How can a small protein grip a surface that mixes greasy side chains with charges of both signs? This site on a DUF2513 domain-containing protein from Gammaproteobacteria posed that problem, with leucines and methionines lying among basic and acidic residues on helices and loops. Covering such a surface strips water from its polar groups, a cost that new partners must repay.

The target sequence was: MADLNILDFYKDTALILMSLQRVFPRKMDLFVEDLIGPDQVDEFGLHTKRHEACFGAMLWLAEEGYLRYGATVRQEGVDQSHLTAKGLIKLSAIVHDALTDAKLDDVPSFEAQERLTMIEHMRRAIASQSSEQLTQVMRAFYNE

The starting binder, a nanobody, was: EVQLVESGGGLVQAGGSLRLSCVASGIEIDDLRQAWYRQPPGNERDWVATIVFLNTNYADSVKGRFTVSRDNAKNTLYLQMNSLEPEDTATYYCWDSWDKIWGQGTLVTVSS

This is the structural model for those sequences.
């Protein structure tokens, strides 16, 4: 845990999952540069830890069965990526919490359900720029 | 057919401000990955800023001076540039990583 920035991991994986969900069912290429900006490689062409962590998050999501990809592109990203059935189902799941449910009491049931999906919780957490909110959402995503 | 069109460039005094616009057609830019790049005269294209959903990242040389934003109703990406310096002189391009297209560019000249 000392070498892993869990907040970066949650943010990176949230952005990856949101990107793949946004374009689903189309495949897309995922590059670290597109998520966190170009890396400052050293004179030997070696990437920073921040870049390696984001690239590793892509591979980890694939190993855990949330996405599939065609091939790695060196250490820059993965091509032809898409959500798996597992990933899509988890992102589409309805997640209730007391604060969100209270705000939706006056909203029609079908519209309220869209606002309660895991992907919508993830989107709101990213937009809030709250590390605590993002942590709560991503813990729920991975622990359920 | 996807097109990106930049505008808002021009001549400005050092210390001044400009806002660049990038209007998209053929796609909606509300959630897509876009970036601003710039190409100083006689040099290679340099990254300036990236926006993914509402998450933003900036090159060190522009942090605190430049702000990228989006207006989904106008399908437009913005770059607000403050405290401009002569080294900010460049042709500024918007980039959409989804469709892998560049805009035509808009020239910004910062005079001392």
């Amino acid at each position: 845990m000392a070498d892993l920035n869990i907040l970066d991991f949650y943010k990176d994986t949230a952005l990856i999952l949101m990107s793949l969900q946004r374009v689903f069912p189309r495949k897309m290429d995922l590059f670290v540069e597109d998520l966190i900006g170009p890396d400052q490689v050293d004179e030997f062409g070696l990437h920073t830890k921040r870049h390696e962590a984001c690239f590793g998050a892509m591979l980890w999501l694939a190993e855990e069965g949330y996405l599939r990809y065609g091939a790695t592109v060196r250490q820059e990203g993965v091509d032809q990526s898409h959500l798996t059935a597992k990933g899509l189902i988890k992102l589409s799941a309805i997640v209730h919490d007391a604060l969100t449910d209270a705000k939706l009491d006056d909203v029609p049931s079908f519209e309220a359900q869209e606002r309660l999906t895991m992907i919508e919780h993830m989107r709101r957490a990213i937009a809030s720029q709250s590390s605590e909110q993002l942590t709560q959402v991503m813990r729920a995503f991975y622990n359920e | 057919e996807v097109q990106l069109v930049e505008s808002g460039g021009g001549l400005v005094q050092a210390g001044g401000s400009l806002r660049l616009s990038c209007v998209a057609s053929g796609i909606e830019i509300d959630d897509l990955r876009q970036a601003w790049y710039r190409q100083p005269p006689g040099n290679e294209r340099d990254w300036v800023a990236t926006i993914v959903f509402l998450n933003t990242n900036y090159a060190d040389s522009v942090k605190g001076r430049f702000t990228v934003s989006r207006d989904n109703a106008k399908n437009t990406l913005y770059l607000q540039m403050n405290s401009l310096e002569p080294e900010d002189t460049a042709t500024y391009y918007c980039w959409d990583s989804w469709d892998k297209i560049w805009g035509q560019g808009t020239l910004v000249t910062v005079s001392s």

Nothing was measured: all structures and outcomes were computed predictions. Numbering runs sequentially along each chain rather than by an antibody scheme. Each mutant of the nanobody was compared with the parent sequence, the best design up to that point.

## Mutant 1: positions 30 and 54

With aspartate 30 to histidine in CDR1 and leucine 54 to tyrosine in CDR2, predicted binding came out about equal to the parent's. A hydrogen bond replaced the salt bridge to target Arg22, and the tyrosine rested on target Ala127 as leucine had. Both contacts survived in some form, and the parent was kept.

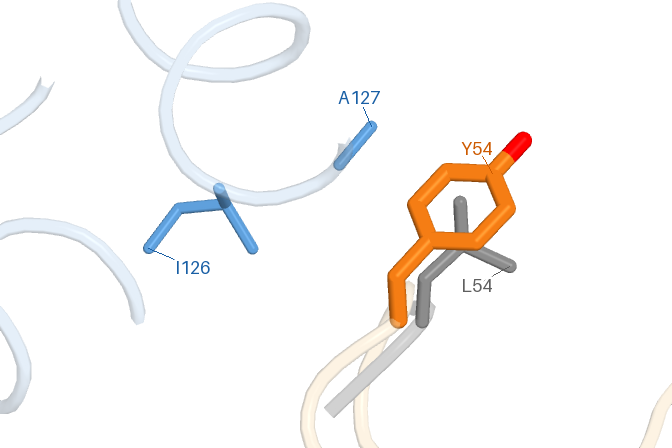
Leucine 54 to tyrosine beside target Ile126 and Ala127, with the old side chain gray, the new one orange and target residues blue. Dashes in these pictures mark polar contacts in a single prediction; the discussion ignores those that don't recur across predictions.

## Mutant 2: positions 28 and 33

The variant with glutamate 28 to threonine and arginine 33 to glycine, both in CDR1, had far stronger predicted binding. Glu28 had only grazed target Arg22, while Arg33 had hydrogen-bonded to target Ser19 and leaned on Asp34. Neither replacement made a steady contact, but binder Leu32, Phe53 and Ser97 gained packing against target Ser19, Arg123 and Asp34, respectively. Shedding bulk may have let these residues settle closer. This became the parent.

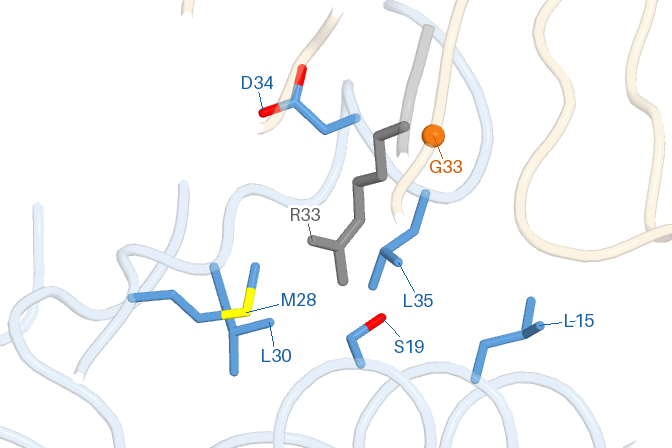
Arginine 33 to glycine, with target Ser19, Asp34 and Leu35.

## Mutant 3: positions 52 and 53

With valine 52 to isoleucine and phenylalanine 53 to arginine in CDR2, predicted affinity fell sharply. Val52 had touched target Leu35, and Phe53 had lain against target Leu15, Met18, Ser19 and Arg123. No reliable bound arrangement emerged, though a positive charge would plausibly suit that partly greasy, partly basic patch poorly.

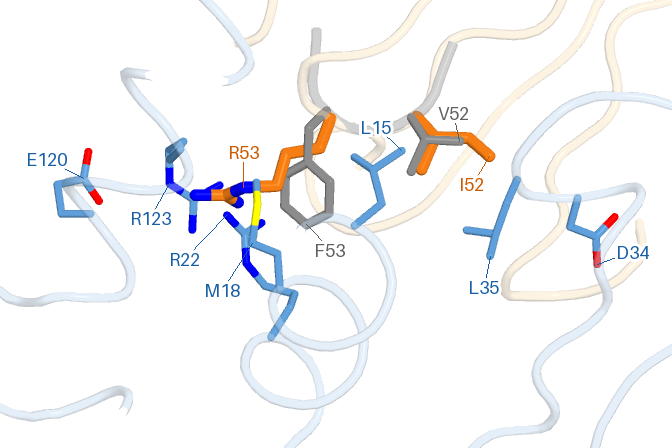
Valine 52 to isoleucine and phenylalanine 53 to arginine, laid onto the parent's pose near target Leu15, Met18, Leu35 and Arg123.

## Mutant 4: positions 32 and 53

Following leucine 32 to tryptophan and phenylalanine 53 to methionine, the nanobody was predicted to bind far less tightly. Leu32 had fitted against target Ser19, Arg22 and Val23, and the mutant could not be placed with confidence. Both replacements were hydrophobic, which suggested that shape mattered as well.

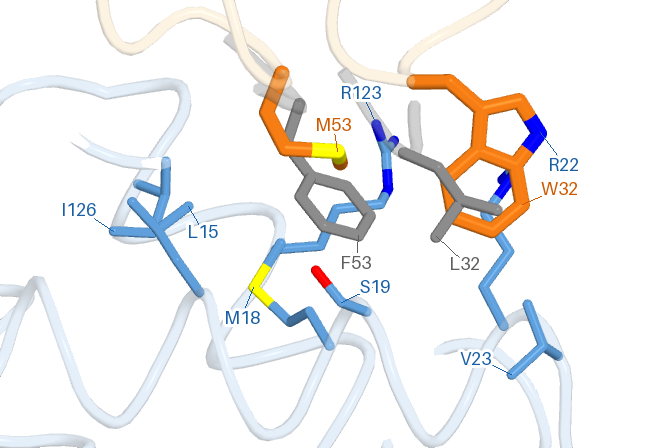
Leucine 32 to tryptophan and phenylalanine 53 to methionine, with target Met18, Ser19, Arg22 and Val23.

## Mutant 5: positions 97 and 100

With serine 97 to alanine and lysine 100 to arginine in CDR3, modelled binding came out stronger. Alanine lay against target Asp34 as serine had. Arginine preserved the lysine's salt bridge to Asp34 and added contact with target Phe31, perhaps because its flat guanidinium group suits an aromatic neighbor. Both mutations passed into the parent.

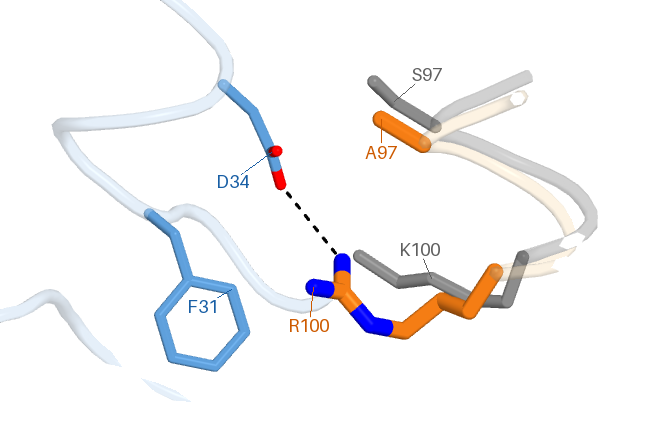
Serine 97 to alanine and lysine 100 to arginine, with target Phe31 and Asp34.

## Mutant 6: positions 52 and 53

The variant with valine 52 to proline and phenylalanine 53 to arginine had far weaker predicted binding. The parent's contacts here, with target Leu35, Met18 and Ser19, gave way to an uncertain complex. Arginine was the feature shared with mutant 3, although proline could also have distorted the loop.

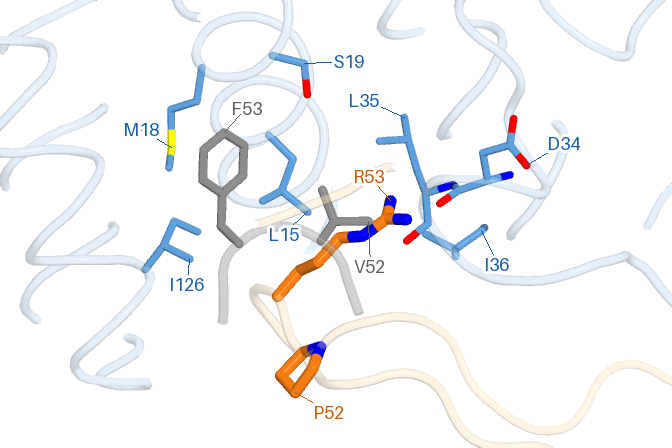
Valine 52 to proline and phenylalanine 53 to arginine, laid onto the parent's pose near target Met18, Ser19 and Leu35.

## Mutant 7: positions 30 and 55

With aspartate 30 to serine and asparagine 55 to threonine, computed affinity fell. The short, neutral serine lost all steady contact with target Arg22. In CDR2, threonine kept the asparagine's contact with target Leu15 and also reached Lys11, apparently without making up the loss.

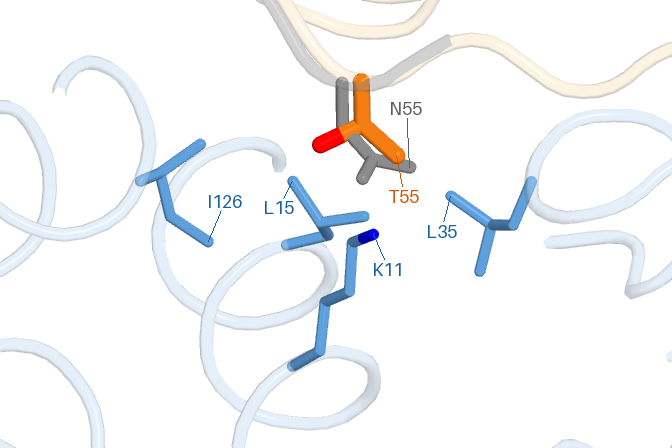
Asparagine 55 to threonine, with target Lys11 and Leu15.

## Mutant 8: positions 31 and 97

Following aspartate 31 to glutamate and alanine 97 to valine, the nanobody was expected to bind less tightly. The CDR1 salt bridge to target Arg123 persisted, as did packing on target Asp34, but binder Trp95 lost its hydrogen bond to Asp34. The branched valine may have crowded that carboxylate without offering it a polar partner.

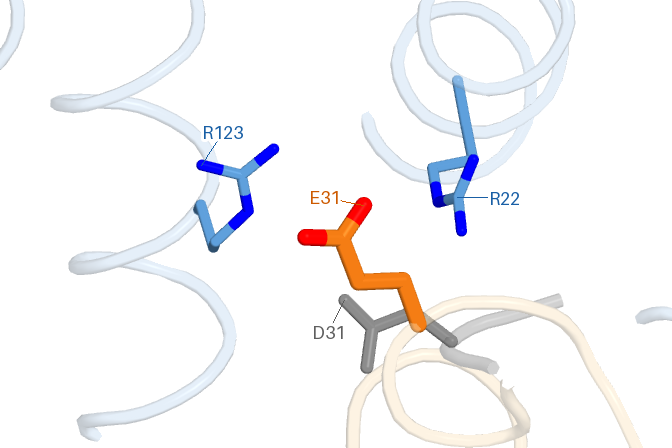
Aspartate 31 to glutamate, with target Arg22 and Arg123.

## Mutant 9: positions 30 and 57

With aspartate 30 to glutamine and asparagine 57 to leucine, predicted binding came out roughly level with the parent's. Glutamine held target Arg22 through a hydrogen bond instead of a salt bridge. In CDR2, leucine still touched target Ile36 but could not hydrogen-bond to the Leu35 backbone. Binder Asp31 lost its bridge to target Arg123, while framework Tyr37 gained a possibly compensating bond to target Glu33. The parent was retained.

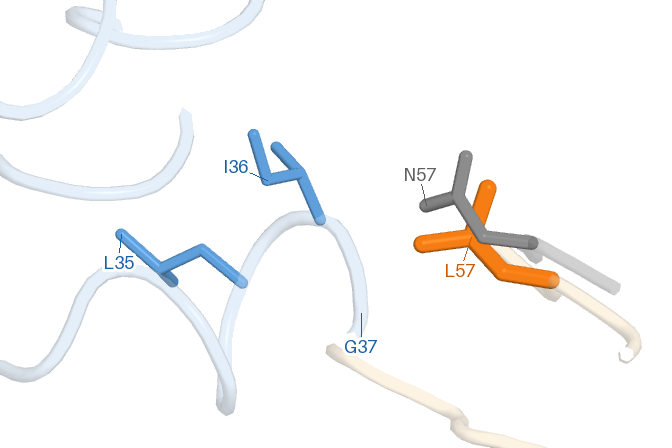
Asparagine 57 to leucine, with target Leu35 and Ile36.

## Mutant 10: positions 50 and 53

The variant with threonine 50 to serine and phenylalanine 53 to proline, both in CDR2, had weaker modelled binding. Position 50 barely met the target in either form. The nanobody shifted, with proline lying on target Leu15 and Leu35 instead of Met18 and Ser19. Binder Leu32 left target Ser19, Arg22 and Val23 for Asp34, and new backbone hydrogen bonds from CDR1 seemingly did not repay the lost packing.

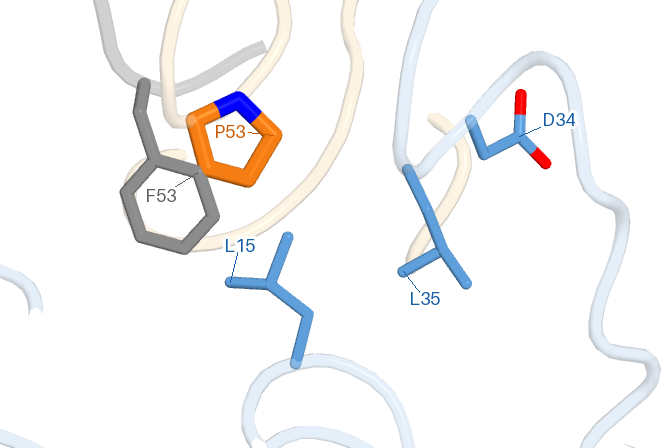
Phenylalanine 53 to proline, with the old binder laid onto the new pose near target Leu15, Asp34 and Leu35.

## Mutant 11: positions 50 and 97

With threonine 50 to histidine and alanine 97 to arginine, predicted affinity rose. Histidine spanned a gap that threonine had left, packing on target Leu35 and Ile36 and hydrogen-bonding to the Leu35 backbone. Arginine added a salt bridge to target Asp34 and a hydrogen bond to Ser19, while binder Leu32 reached target Met28. Together these appeared to outweigh contacts lost by binder Val52, Asn57 and Trp95. This became the parent.

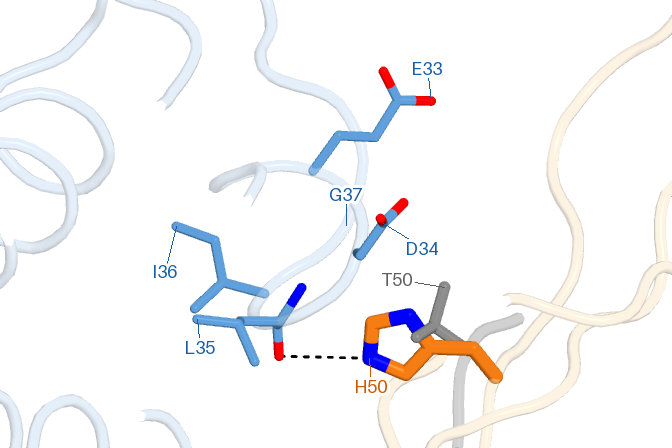
Threonine 50 to histidine, with target Asp34, Leu35 and Ile36.

## Mutant 12: positions 31 and 55

Following aspartate 31 to tryptophan and asparagine 55 to glutamate, the nanobody was predicted to bind less tightly. Asp31 had only brushed target Arg123, and tryptophan found no steady partner. Glutamate exchanged target Leu15 for Ile126 and a salt bridge to Lys11. Binder Trp98 gained contacts, but Leu32 lost target Ser19, Arg22 and Val23, perhaps the greater cost.

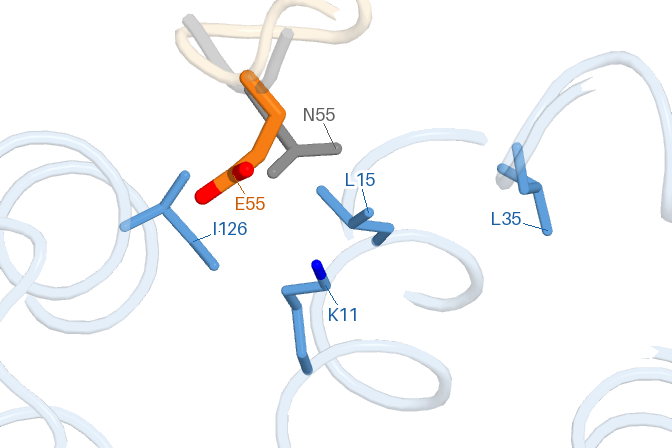
Asparagine 55 to glutamate, with target Lys11, Leu15 and Ile126.

## Mutant 13: positions 30 and 97

With aspartate 30 to glycine and arginine 97 to lysine, computed binding came out far weaker. Glycine let go of target Arg22. Lysine touched target Asp34 but formed neither the salt bridge nor the bond to Ser19, suggesting that charge alone could not replace arginine's reach and multiple donors. Binder His50 also lost its bond to the target backbone.

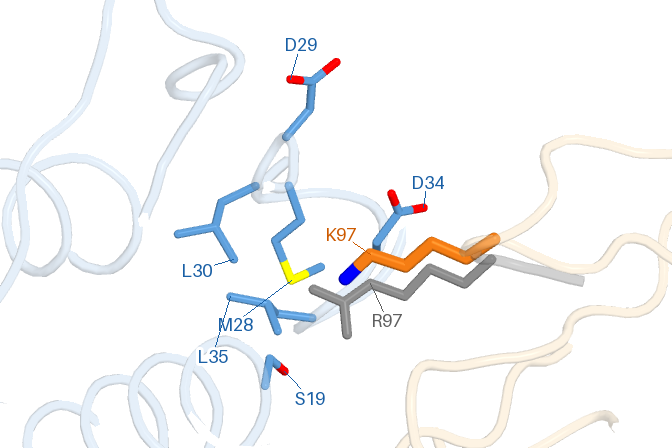
Arginine 97 to lysine, with target Ser19 and Asp34.

## Mutant 14: positions 32 and 100

The variant with leucine 32 to phenylalanine and arginine 100 to serine had far weaker predicted binding. Phenylalanine kept all of the leucine's partners, but serine reached neither target Phe31 nor Asp34. Binder Arg97 also disengaged from Asp34, and losing both salt bridges seemed the likelier cause.

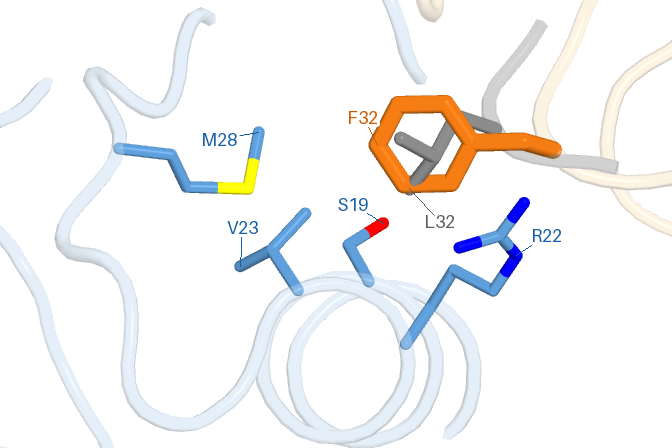
Leucine 32 to phenylalanine, with target Ser19, Arg22, Val23 and Met28.

## Mutant 15: positions 30 and 97

With aspartate 30 to tyrosine and arginine 97 to threonine, modelled affinity fell steeply. The new side chains still touched target Arg22 and Asp34, respectively, but both salt bridges and the bond to target Ser19 disappeared. Packing alone apparently served these charged groups poorly.

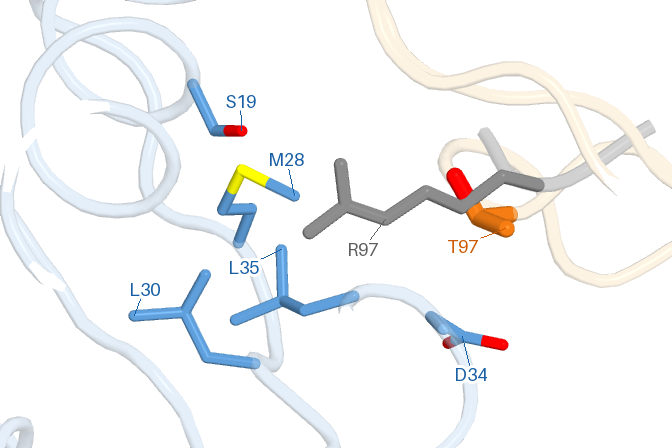
Arginine 97 to threonine, with target Ser19 and Asp34.

## What the target asked of a binder

The best design was mutant 11, carrying Thr28, Gly33, His50, Arg97 and Arg100. Its interface was modelled with confidence, and its predicted binding far exceeded that of the starting nanobody.

Its sequence was: EVQLVESGGGLVQAGGSLRLSCVASGITIDDLGQAWYRQPPGNERDWVAHIVFLNTNYADSVKGRFTVSRDNAKNTLYLQMNSLEPEDTATYYCWDRWDRIWGQGTLVTVSS

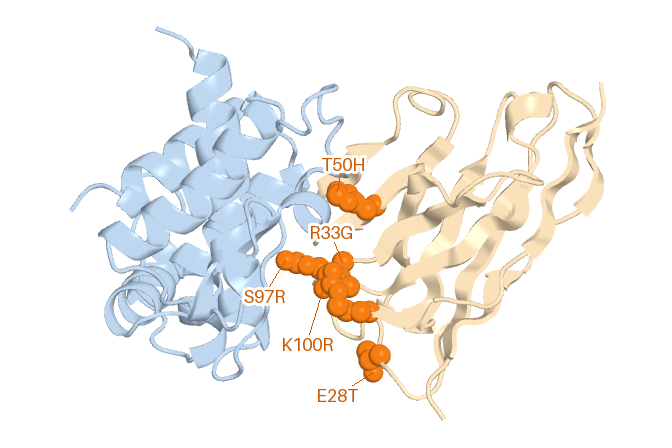
The final complex, with the target pale blue, the binder pale orange and side chains that differ from the start as orange spheres.

Because mutations came in pairs, individual contributions remained inferences. The predictions favored arginines at binder positions 97 and 100 converging on target Asp34, and histidine at 50 reaching the target's Leu35 backbone. Position 30 needed a polar partner for target Arg22: aspartate served, and histidine and glutamine were tolerated. Hydrophobic contact came from binder Leu32 around target Val23 and Met28, Phe53 on target Met18, and Trp98 on target Val23, Arg26 and Met28, with framework Trp47 on target Gly37 and Pro38.

The predictions also favored glycine over arginine at 33, alongside threonine at 28. They argued against replacing Phe53, enlarging Leu32, giving up either CDR3 arginine, or reaching for target Lys11 from position 55.